This site on an SRPBCC family protein from Bacillaceae poses a mixed chemical problem. Aromatic side chains such as tryptophan and phenylalanine sit beside loops rich in aspartate, so a binder has to cover greasy surface without leaving nearby charges unpaired. The binder here is a nanobody, numbered sequentially along its chain rather than by an antibody scheme. All structures are computed, and each outcome comes from comparing predicted interfaces rather than from an experiment.

Target: MATLIVTDEIIIHAPLSKVWDVLIKSKYIREWDDLPDDFPEEVLDVGSEIIWDFPDGSFSKNTVVKAEEGKEMQIALYVSNWEVTPKLGEIIYSFEILMHGDGTRLRLRHGDFSLLSNGEDYQEASAKFSAIAKRKIKQLAENR

Starting nanobody: EVQLVESGGGLVQAGGSLRLSCVASGITDGLKMMAWYRQPPGNERDWVATIGPFILVYADSVKGRFTVSRDNAKNTLYLQMNSLEPEDTATYYCWDGRSKIWGQGTLVTVSS

Predicted structure:
Amino acid sequence: MATLIVTDEIIIHAPLSKVWDVLIKSKYIREWDDLPDDFPEEVLDVGSEIIWDFPDGSFSKNTVVKAEEGKEMQIALYVSNWEVTPKLGEIIYSFEILMHGDGTRLRLRHGDFSLLSNGEDYQEASAKFSAIAKRKIKQLAENR
Amino acid sequence: EVQLVESGGGLVQAGGSLRLSCVASGITDGLKMMAWYRQPPGNERDWVATIGPFILVYADSVKGRFTVSRDNAKNTLYLQMNSLEPEDTATYYCWDGRSKIWGQGTLVTVSS
């Protein structure tokens, strides 16, 4: 079975520590992703949950399952309305950072969307998200 | 002061198509977590579809026939409805996840 994995990357002219802050601090995450207005945490860590409640009683839950300082953050996605529900932790959004000269290389790896009934739609949407998010993360880390 | 205004509803024959629009104001960072709901006459609001940065899901009854999209330059959420059936008759609402605000709704009537 073919996999549906989205990968992307960008070079950021800022230190690893600054890029890491942009990935884990909610004030920055609101710029490159989305958070509920009442989200209570200033810094995300393993076990942090971003929960979206919908009027019909459905919800989504993004759980930080890995947060290795200066290396990688992984977020597991769960949506209560999924027609076919993968095992918890099988749909992951991964943000890896590496030194690149005086700066940082950010690598995005998301999926595997083949586990979802509309996985190709997710692949397309995730690729568009990645292209936008990587530039916003760069902008924030470079103080622009 | 987030406001959402739906448009594009109307009378259409079964098998036809309509595209609904939801124009948002008071949102400065683009449309992110949004959903479509519908309320058939005399019934409760039913979920139709959800779109967000990491989420794209449809109700079983509309899967393959309805497509959600958005245009961030226009702060507009779209619902493309194809192969319409009489049971799709409803007032359609968009909903913003951050503000938790509803639009006023737009009526779609599908005749046989």

Substitutions are always in the nanobody, and target residues are labelled as such. The starting design is the first lead.

## Trial 1: Positions 50 and 53

Thr50Ser + Pro53Tyr changes CDR2 residues that rest on target Phe54 and Phe129, respectively. The prediction comes out level, so the current lead stays. Ser50 keeps its contact and Tyr53 adds target Trp32, Asp33 and Asp34, but binder Lys32 loses target Asp33, perhaps cancelling the gain.

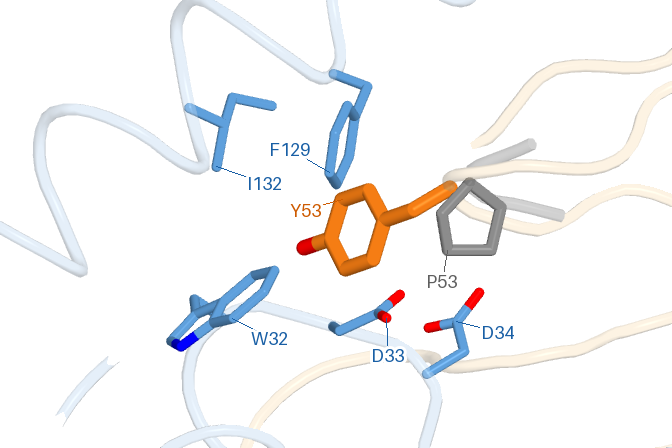
Pro53Tyr near target Trp32, Asp33, Asp34 and Phe129, with the old side chain gray, the new one orange and target residues blue. Only one of the repeated predictions is pictured each time, with dashes for its possible hydrogen bonds; the text goes by what most predictions agree on, which may be fewer bonds.

## Trial 2: Positions 32 and 56

In Lys32Arg + Leu56Gln, the CDR1 lysine had hydrogen-bonded to the backbone of target Arg30 and Asp33, and the CDR2 leucine had leaned on target Asp121 and Tyr122. The predicted result is a tie, and neither is kept. Arg32 only grazes target Asp34 and Gln56 loses target Tyr122, though binder Val57 picks that ring up, possibly compensating.

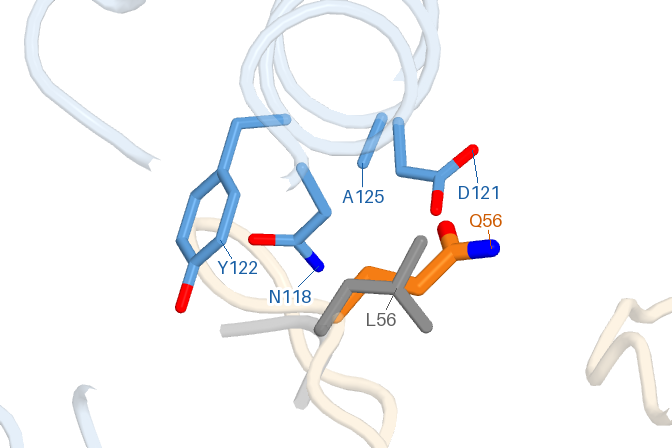
Leu56Gln beside target Asn118, Asp121, Tyr122 and Ala125.

## Trial 3: CDR2 and CDR3 together

Pro53Gly + Tyr58Lys + Gly97Tyr + Arg98His replaces the proline on target Phe129, two residues with little contact, and an arginine salt-bridged to target Asp34 and Asp37. This set comes out ahead in the prediction and becomes the current lead. Tyr97 covers target Trp52 and Phe54, Lys58 pairs with target Asp121, His98 hydrogen-bonds to the arginine's former partners, and Gly53 makes little contact. The added aromatic packing plausibly helps, but the credit cannot be divided.

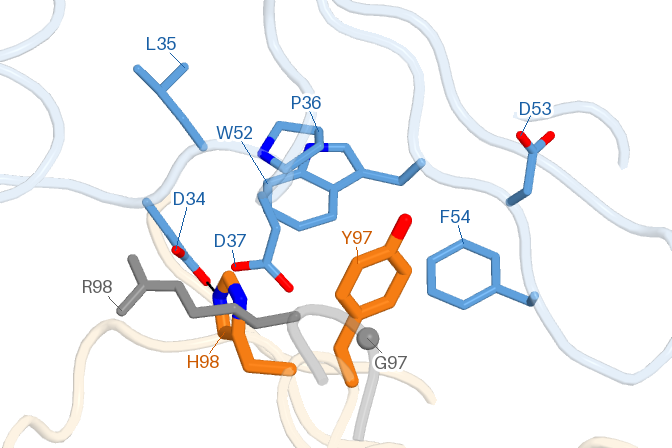
Arg98His and Gly97Tyr near target Asp34, Asp37, Trp52 and Phe54.

## Trial 4: Positions 31 and 97

Leu31Gln + Tyr97Arg swaps out a CDR1 leucine on target Trp32 and Ile132 and the tyrosine on target Trp52 and Phe54. It draws level in the prediction, leaving the lead unchanged. Gln31 bonds to the target Trp32 backbone and Arg97 forms salt bridges with target Asp34 and Asp37. Losses elsewhere, including binder Lys58's salt bridge, may offset these.

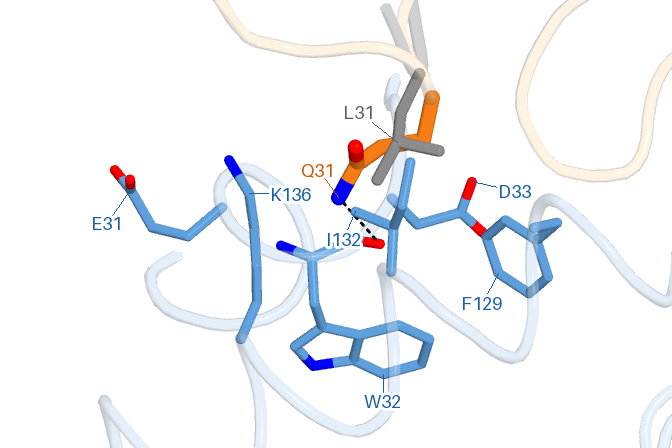
Leu31Gln among target Trp32, Phe129, Ile132 and Lys136.

## Trial 5: Positions 33, 53, 54 and 56

Met33Ala + Gly53Glu + Phe54Asn + Leu56Val alters the glycine and three packing residues: methionine on target Trp52 and Phe54, phenylalanine against target Ile75, Tyr93 and Phe129, and leucine on target Asp121 and Ala125. The variant comes out behind in the prediction. The smaller side chains keep their backbone hydrogen bonds but shed packing, while Glu53 brings an acid against target Asp33. Either could hurt.

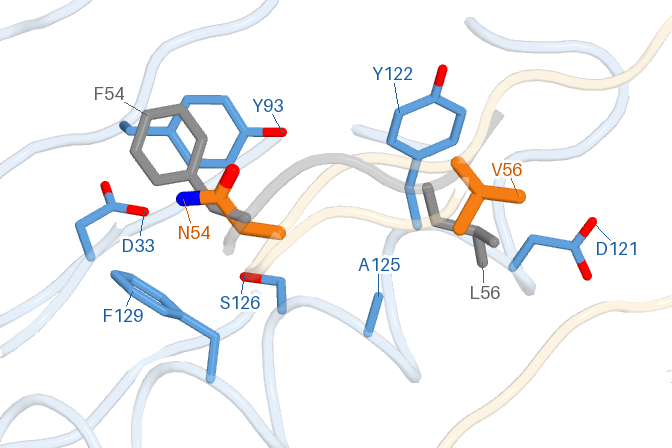
Phe54Asn and Leu56Val with target Tyr93, Asp121, Tyr122 and Phe129.

## Trial 6: Positions 33 and 53

Met33Ala + Gly53Asn again removes the methionine from target Trp52 and Phe54, along with the glycine that skims target Asp33 and Phe129. The prediction puts it behind. Asn53 hydrogen-bonds to target Asp33, but Ala33 reaches neither ring, and the polar gain apparently does not cover the costs.

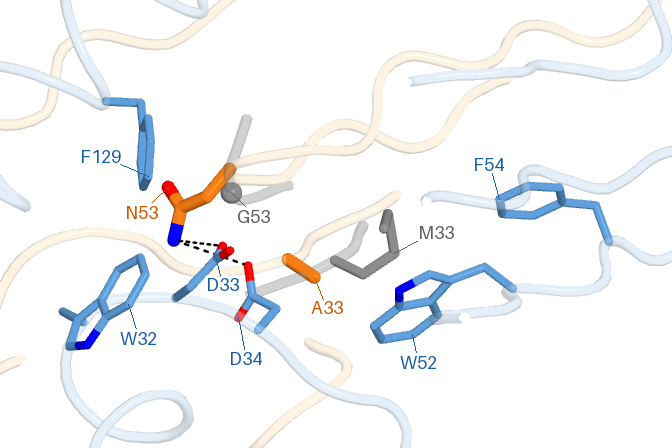
Gly53Asn and Met33Ala near target Asp33, Asp34, Trp52 and Phe54.

## Trial 7: Across all three CDRs

Lys32Arg + Met33Arg + Ile55Leu + Tyr97Gln changes the lysine bonded to the target backbone and three residues touching target Trp52. It also falls behind in the prediction. Leu55 moves to target Ser60, while Arg33 and Gln97 retain target Trp52 but lose target Phe54. Thinner hydrophobic cover is one possible cause.

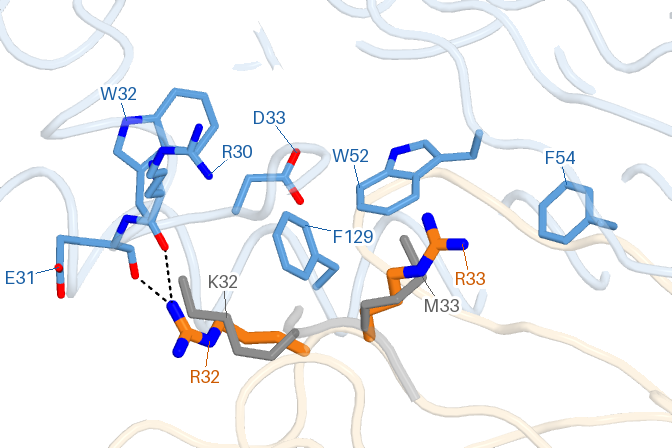
Lys32Arg and Met33Arg near target Arg30, Glu31, Trp52 and Phe54, with the old binder laid onto the new pose.

## Trial 8: Position 98

His98Arg returns the original residue in place of a histidine hydrogen-bonded to target Asp34 and Asp37. In the prediction it lands far behind. Arg98 pairs with target Asp37 but loses target Asp34, and the binder shifts on the target. That rearrangement may cost more than the salt bridge earns.

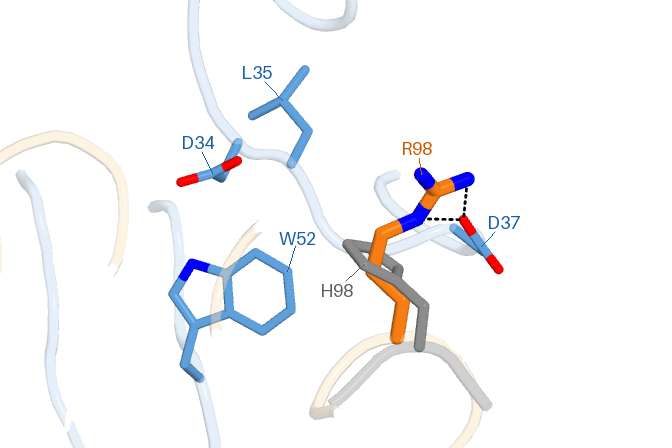
His98Arg beside target Asp34, Asp37 and Trp52.

## Trial 9: Positions 31, 56, 97 and 98

Leu31Met + Leu56Ile + Tyr97Trp + His98Phe replaces residues that touch target Ile132, Asp121, Trp52 and Asp34, respectively. The combination comes out behind in the prediction. Ile56 still packs well, but Met31 has no lasting contact and Trp97 misses target Phe54. Phe98 cannot hydrogen-bond to the aspartates, which probably adds to the deficit.

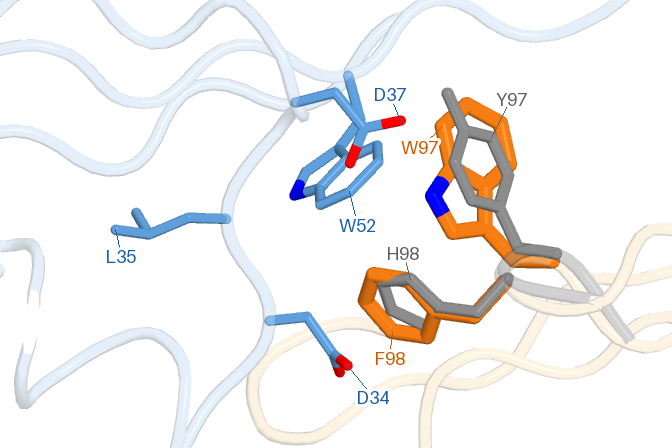
His98Phe and Tyr97Trp near target Asp34, Asp37 and Trp52, with the old binder laid onto the new pose.

## Trial 10: Positions 58 and 98

Lys58Tyr + His98Arg restores two starting residues, giving up lysine's salt bridge to target Asp121 and histidine's bonds to target Asp34 and Asp37. The pair comes out ahead in the prediction and is carried forward. Tyr58 bonds through its backbone to target Asn81, and Arg98 now reaches the target Arg30 backbone.

Only position 58 separates this design from trial 8, so tyrosine makes the difference when Arg98 is present, though the contacts do not fully explain why. The current lead is now the start plus Pro53Gly + Gly97Tyr.

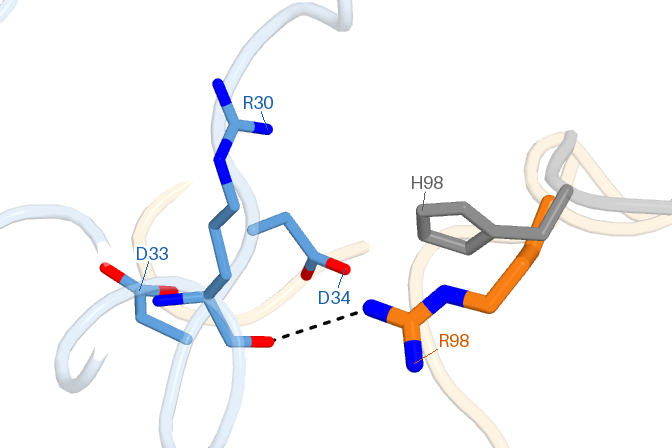
His98Arg near target Arg30, Asp33 and Asp34, with the old binder laid onto the new pose.

## Trial 11: Position 53

Gly53Ala adds a methyl group where glycine only brushes target Asp33 and Phe129. The prediction places it behind the current lead. Ala53 packs against both, so contacts alone do not explain the result. This loop may benefit from backbone angles that glycine adopts more easily.

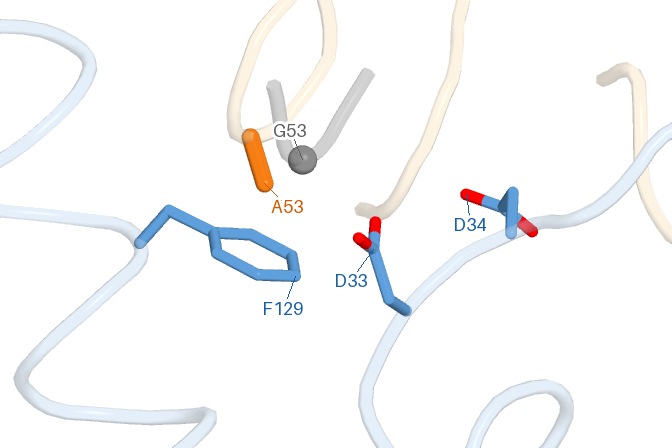
Gly53Ala next to target Asp33, Asp34 and Phe129.

## Trial 12: Along CDR2

Phe54Tyr + Leu56Phe + Val57Leu + Ala59Ser enlarges residues at target Tyr93, Tyr122, Val79 and, marginally, Asp56, respectively. The design comes out far behind in the prediction. Tyr54 loses target Trp32, Asp33 and Phe95 while gaining His110. Phe56 adds target Ala125, Leu57 keeps the same partners, and Ser59 has none. The loop may be too crowded, though no single substitution can be blamed.

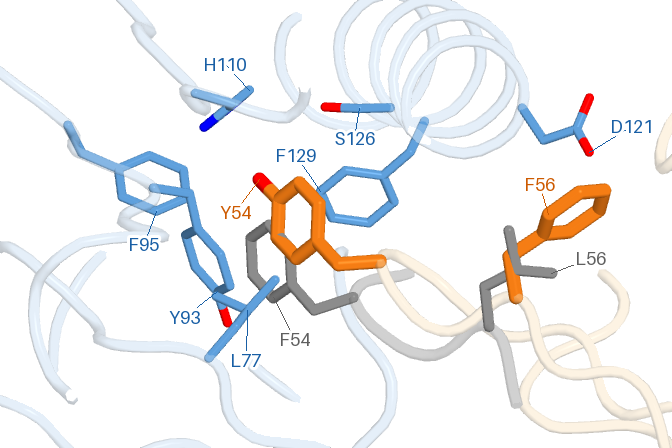
Phe54Tyr and Leu56Phe with target Tyr93, Phe95, His110, Asp121 and Phe129.

## Trial 13: Position 52

Gly52Val puts a branched side chain on a CDR2 position with no stable target contact. It comes out ahead in the prediction and becomes the current lead. Val52 packs against target Asp34 and Trp52, and binder Phe54 settles against target Leu77. The compact hydrophobic group probably fills a gap.

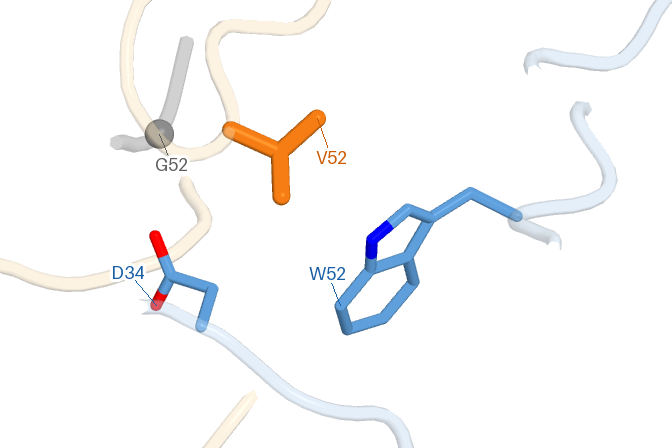
Gly52Val beside target Asp34 and Trp52.

## Trial 14: Position 50

Thr50Ala trims the threonine resting on target Phe54. The prediction is essentially unchanged, and threonine stays. Alanine touches the same ring, suggesting that the hydroxyl contributes little.

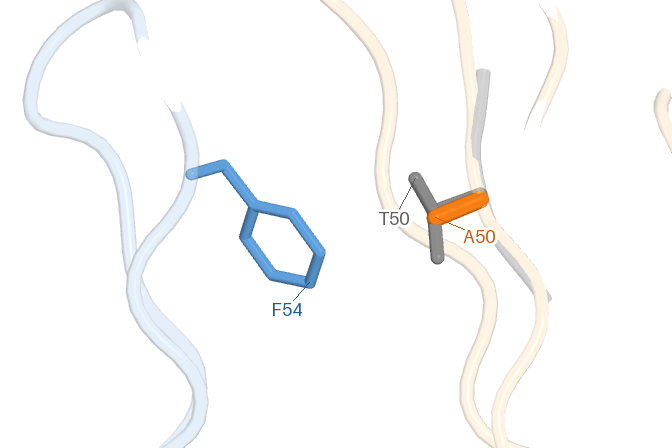
Thr50Ala against target Phe54.

## Trial 15: Positions 32, 50, 55 and 58

Lys32Asp + Thr50Ser + Ile55Met + Tyr58Arg replaces the lysine bonded to the backbone of target Arg30 and Glu31, plus residues at target Phe54, Ser60 and Asn81. This leaves the design far behind in the prediction. The pose shifts, Met55 moves to target Asn62 and Leu77, and Ser50 and Arg58 keep their partners. Asp32 loses the lysine's bonds, and an acid likely suits this acidic stretch poorly, although its effect is not isolated.

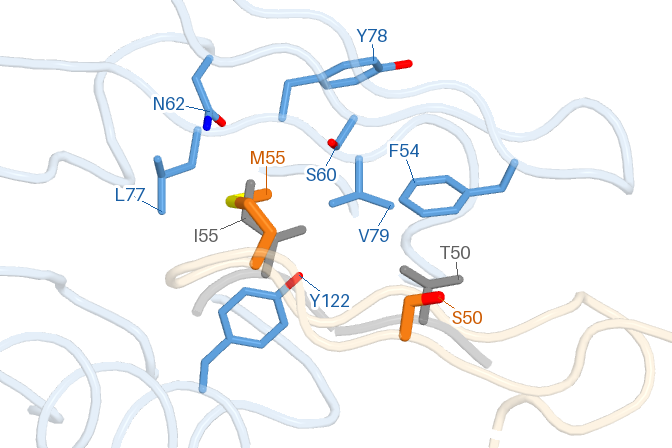
Ile55Met and Thr50Ser with target Phe54, Ser60, Asn62 and Leu77.

## Trial 16: Positions 52 and 57

Val52Phe + Val57Trp puts aromatics in place of one valine on target Asp34 and Trp52 and another on target Phe54 and Val79. The prediction has it far behind. Trp57 finds no new partners, Phe52 trades target Asp34 for Phe54, and binder Gly53 loses its backbone bond to target Asp34. The pose moves, suggesting too much bulk.

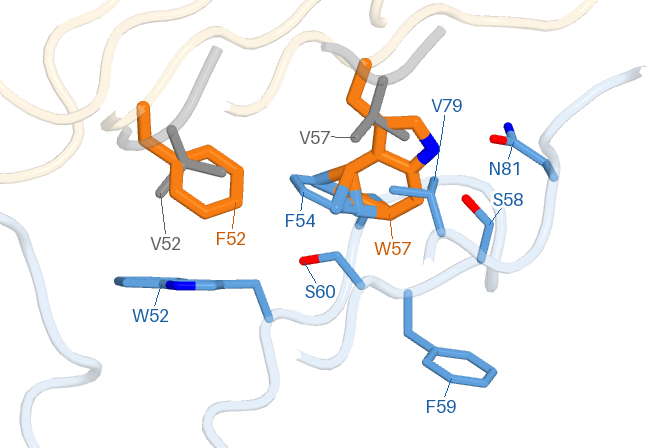
Val57Trp and Val52Phe near target Trp52, Phe54 and Val79.

## Trial 17: Positions 53 and 56

Gly53Ile + Leu56Phe replaces the glycine bonded to target Asp34 and the leucine on target Asp121 and Tyr122. The pair comes out far behind in the prediction. Ile53 touches target Phe129 and Phe56 adds target Ala125, but binder positions 33, 52 and 53 all lose their hold on target Asp34. The larger residues may pry these loops apart.

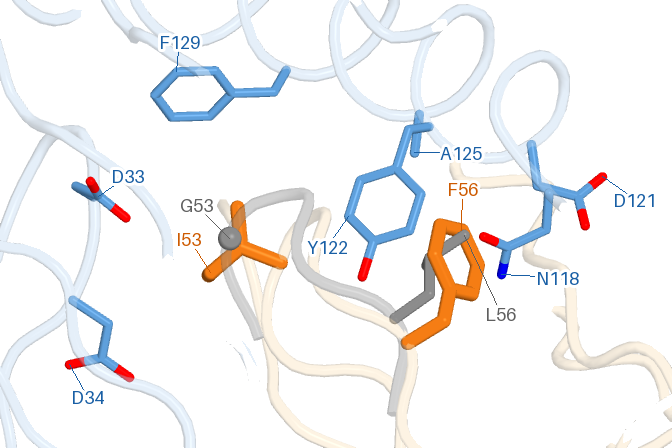
Gly53Ile and Leu56Phe with target Asp34, Tyr122, Ala125 and Phe129.

## Trial 18: Position 56

Leu56Trp enlarges the leucine that packs on target Asp121 and Tyr122 and bonds through its backbone to the latter. It ends up far behind in the prediction. Trp56 adds target Ala125 but loses the hydrogen bond, and binder Thr67 loses its own to target Asp121. The indole is probably too large to sit well against this helix.

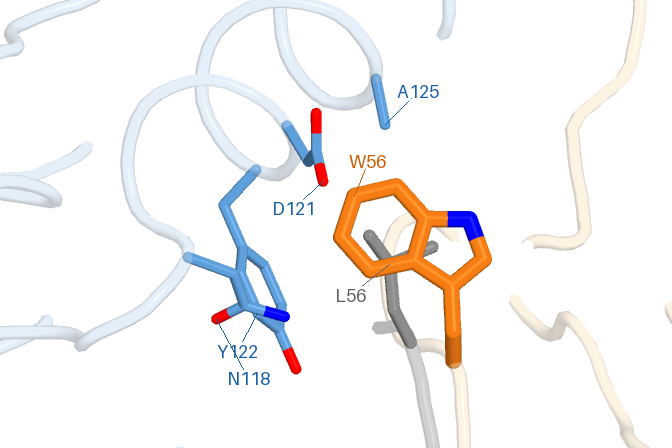
Leu56Trp beside target Asp121, Tyr122 and Ala125.

## What this target wants

The best design is that of trial 13, with Gly52Val + Pro53Gly + Gly97Tyr. It comes out far ahead of the start in the prediction and has a confidently modelled interface, though real binding is untested.

Final nanobody: EVQLVESGGGLVQAGGSLRLSCVASGITDGLKMMAWYRQPPGNERDWVATIVGFILVYADSVKGRFTVSRDNAKNTLYLQMNSLEPEDTATYYCWDYRSKIWGQGTLVTVSS

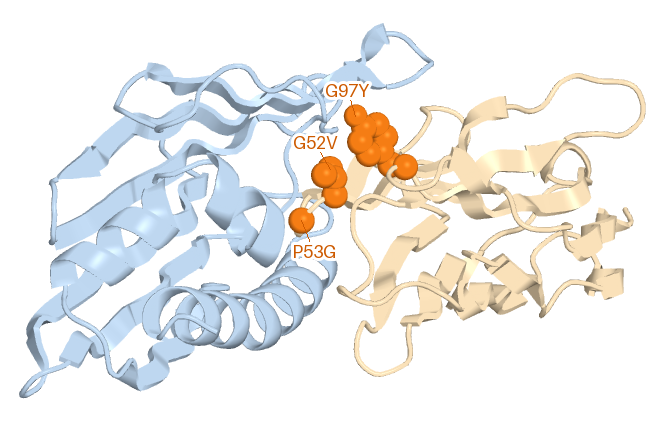
The final complex, with the target pale blue, the binder pale orange and side chains that differ from the start as orange spheres.

CDR2 carries much of the interface. The predictions favor a compact valine at 52 against target Trp52, and glycine at 53, whose backbone bonds to target Asp34. Binder Phe54 nests among target Leu77, Tyr93, Phe113 and Phe129, with medium aliphatic residues at 55 to 57 alongside. Tyrosine is favored over lysine at 58 when Arg98 is present, while position 50 accepts a smaller side chain.

Outside CDR2, the favored design uses binder Met33 and Tyr97 to cover target Trp52, and binder Lys32 to bond to the target backbone. Binder framework residues Tyr37 and Trp47 pack around target Pro55.

The predictions argue most directly against tryptophan at 56 and against replacing Gly53, even with alanine. Combined substitutions also caution against aromatics at 52 and 57, alanine at 33, asparagine or tyrosine at 54, and an acid at 32. Despite the target's many acids, extra salt bridges bring no dependable predicted gain. The predictions favor snug packing that preserves the backbone hydrogen bonds.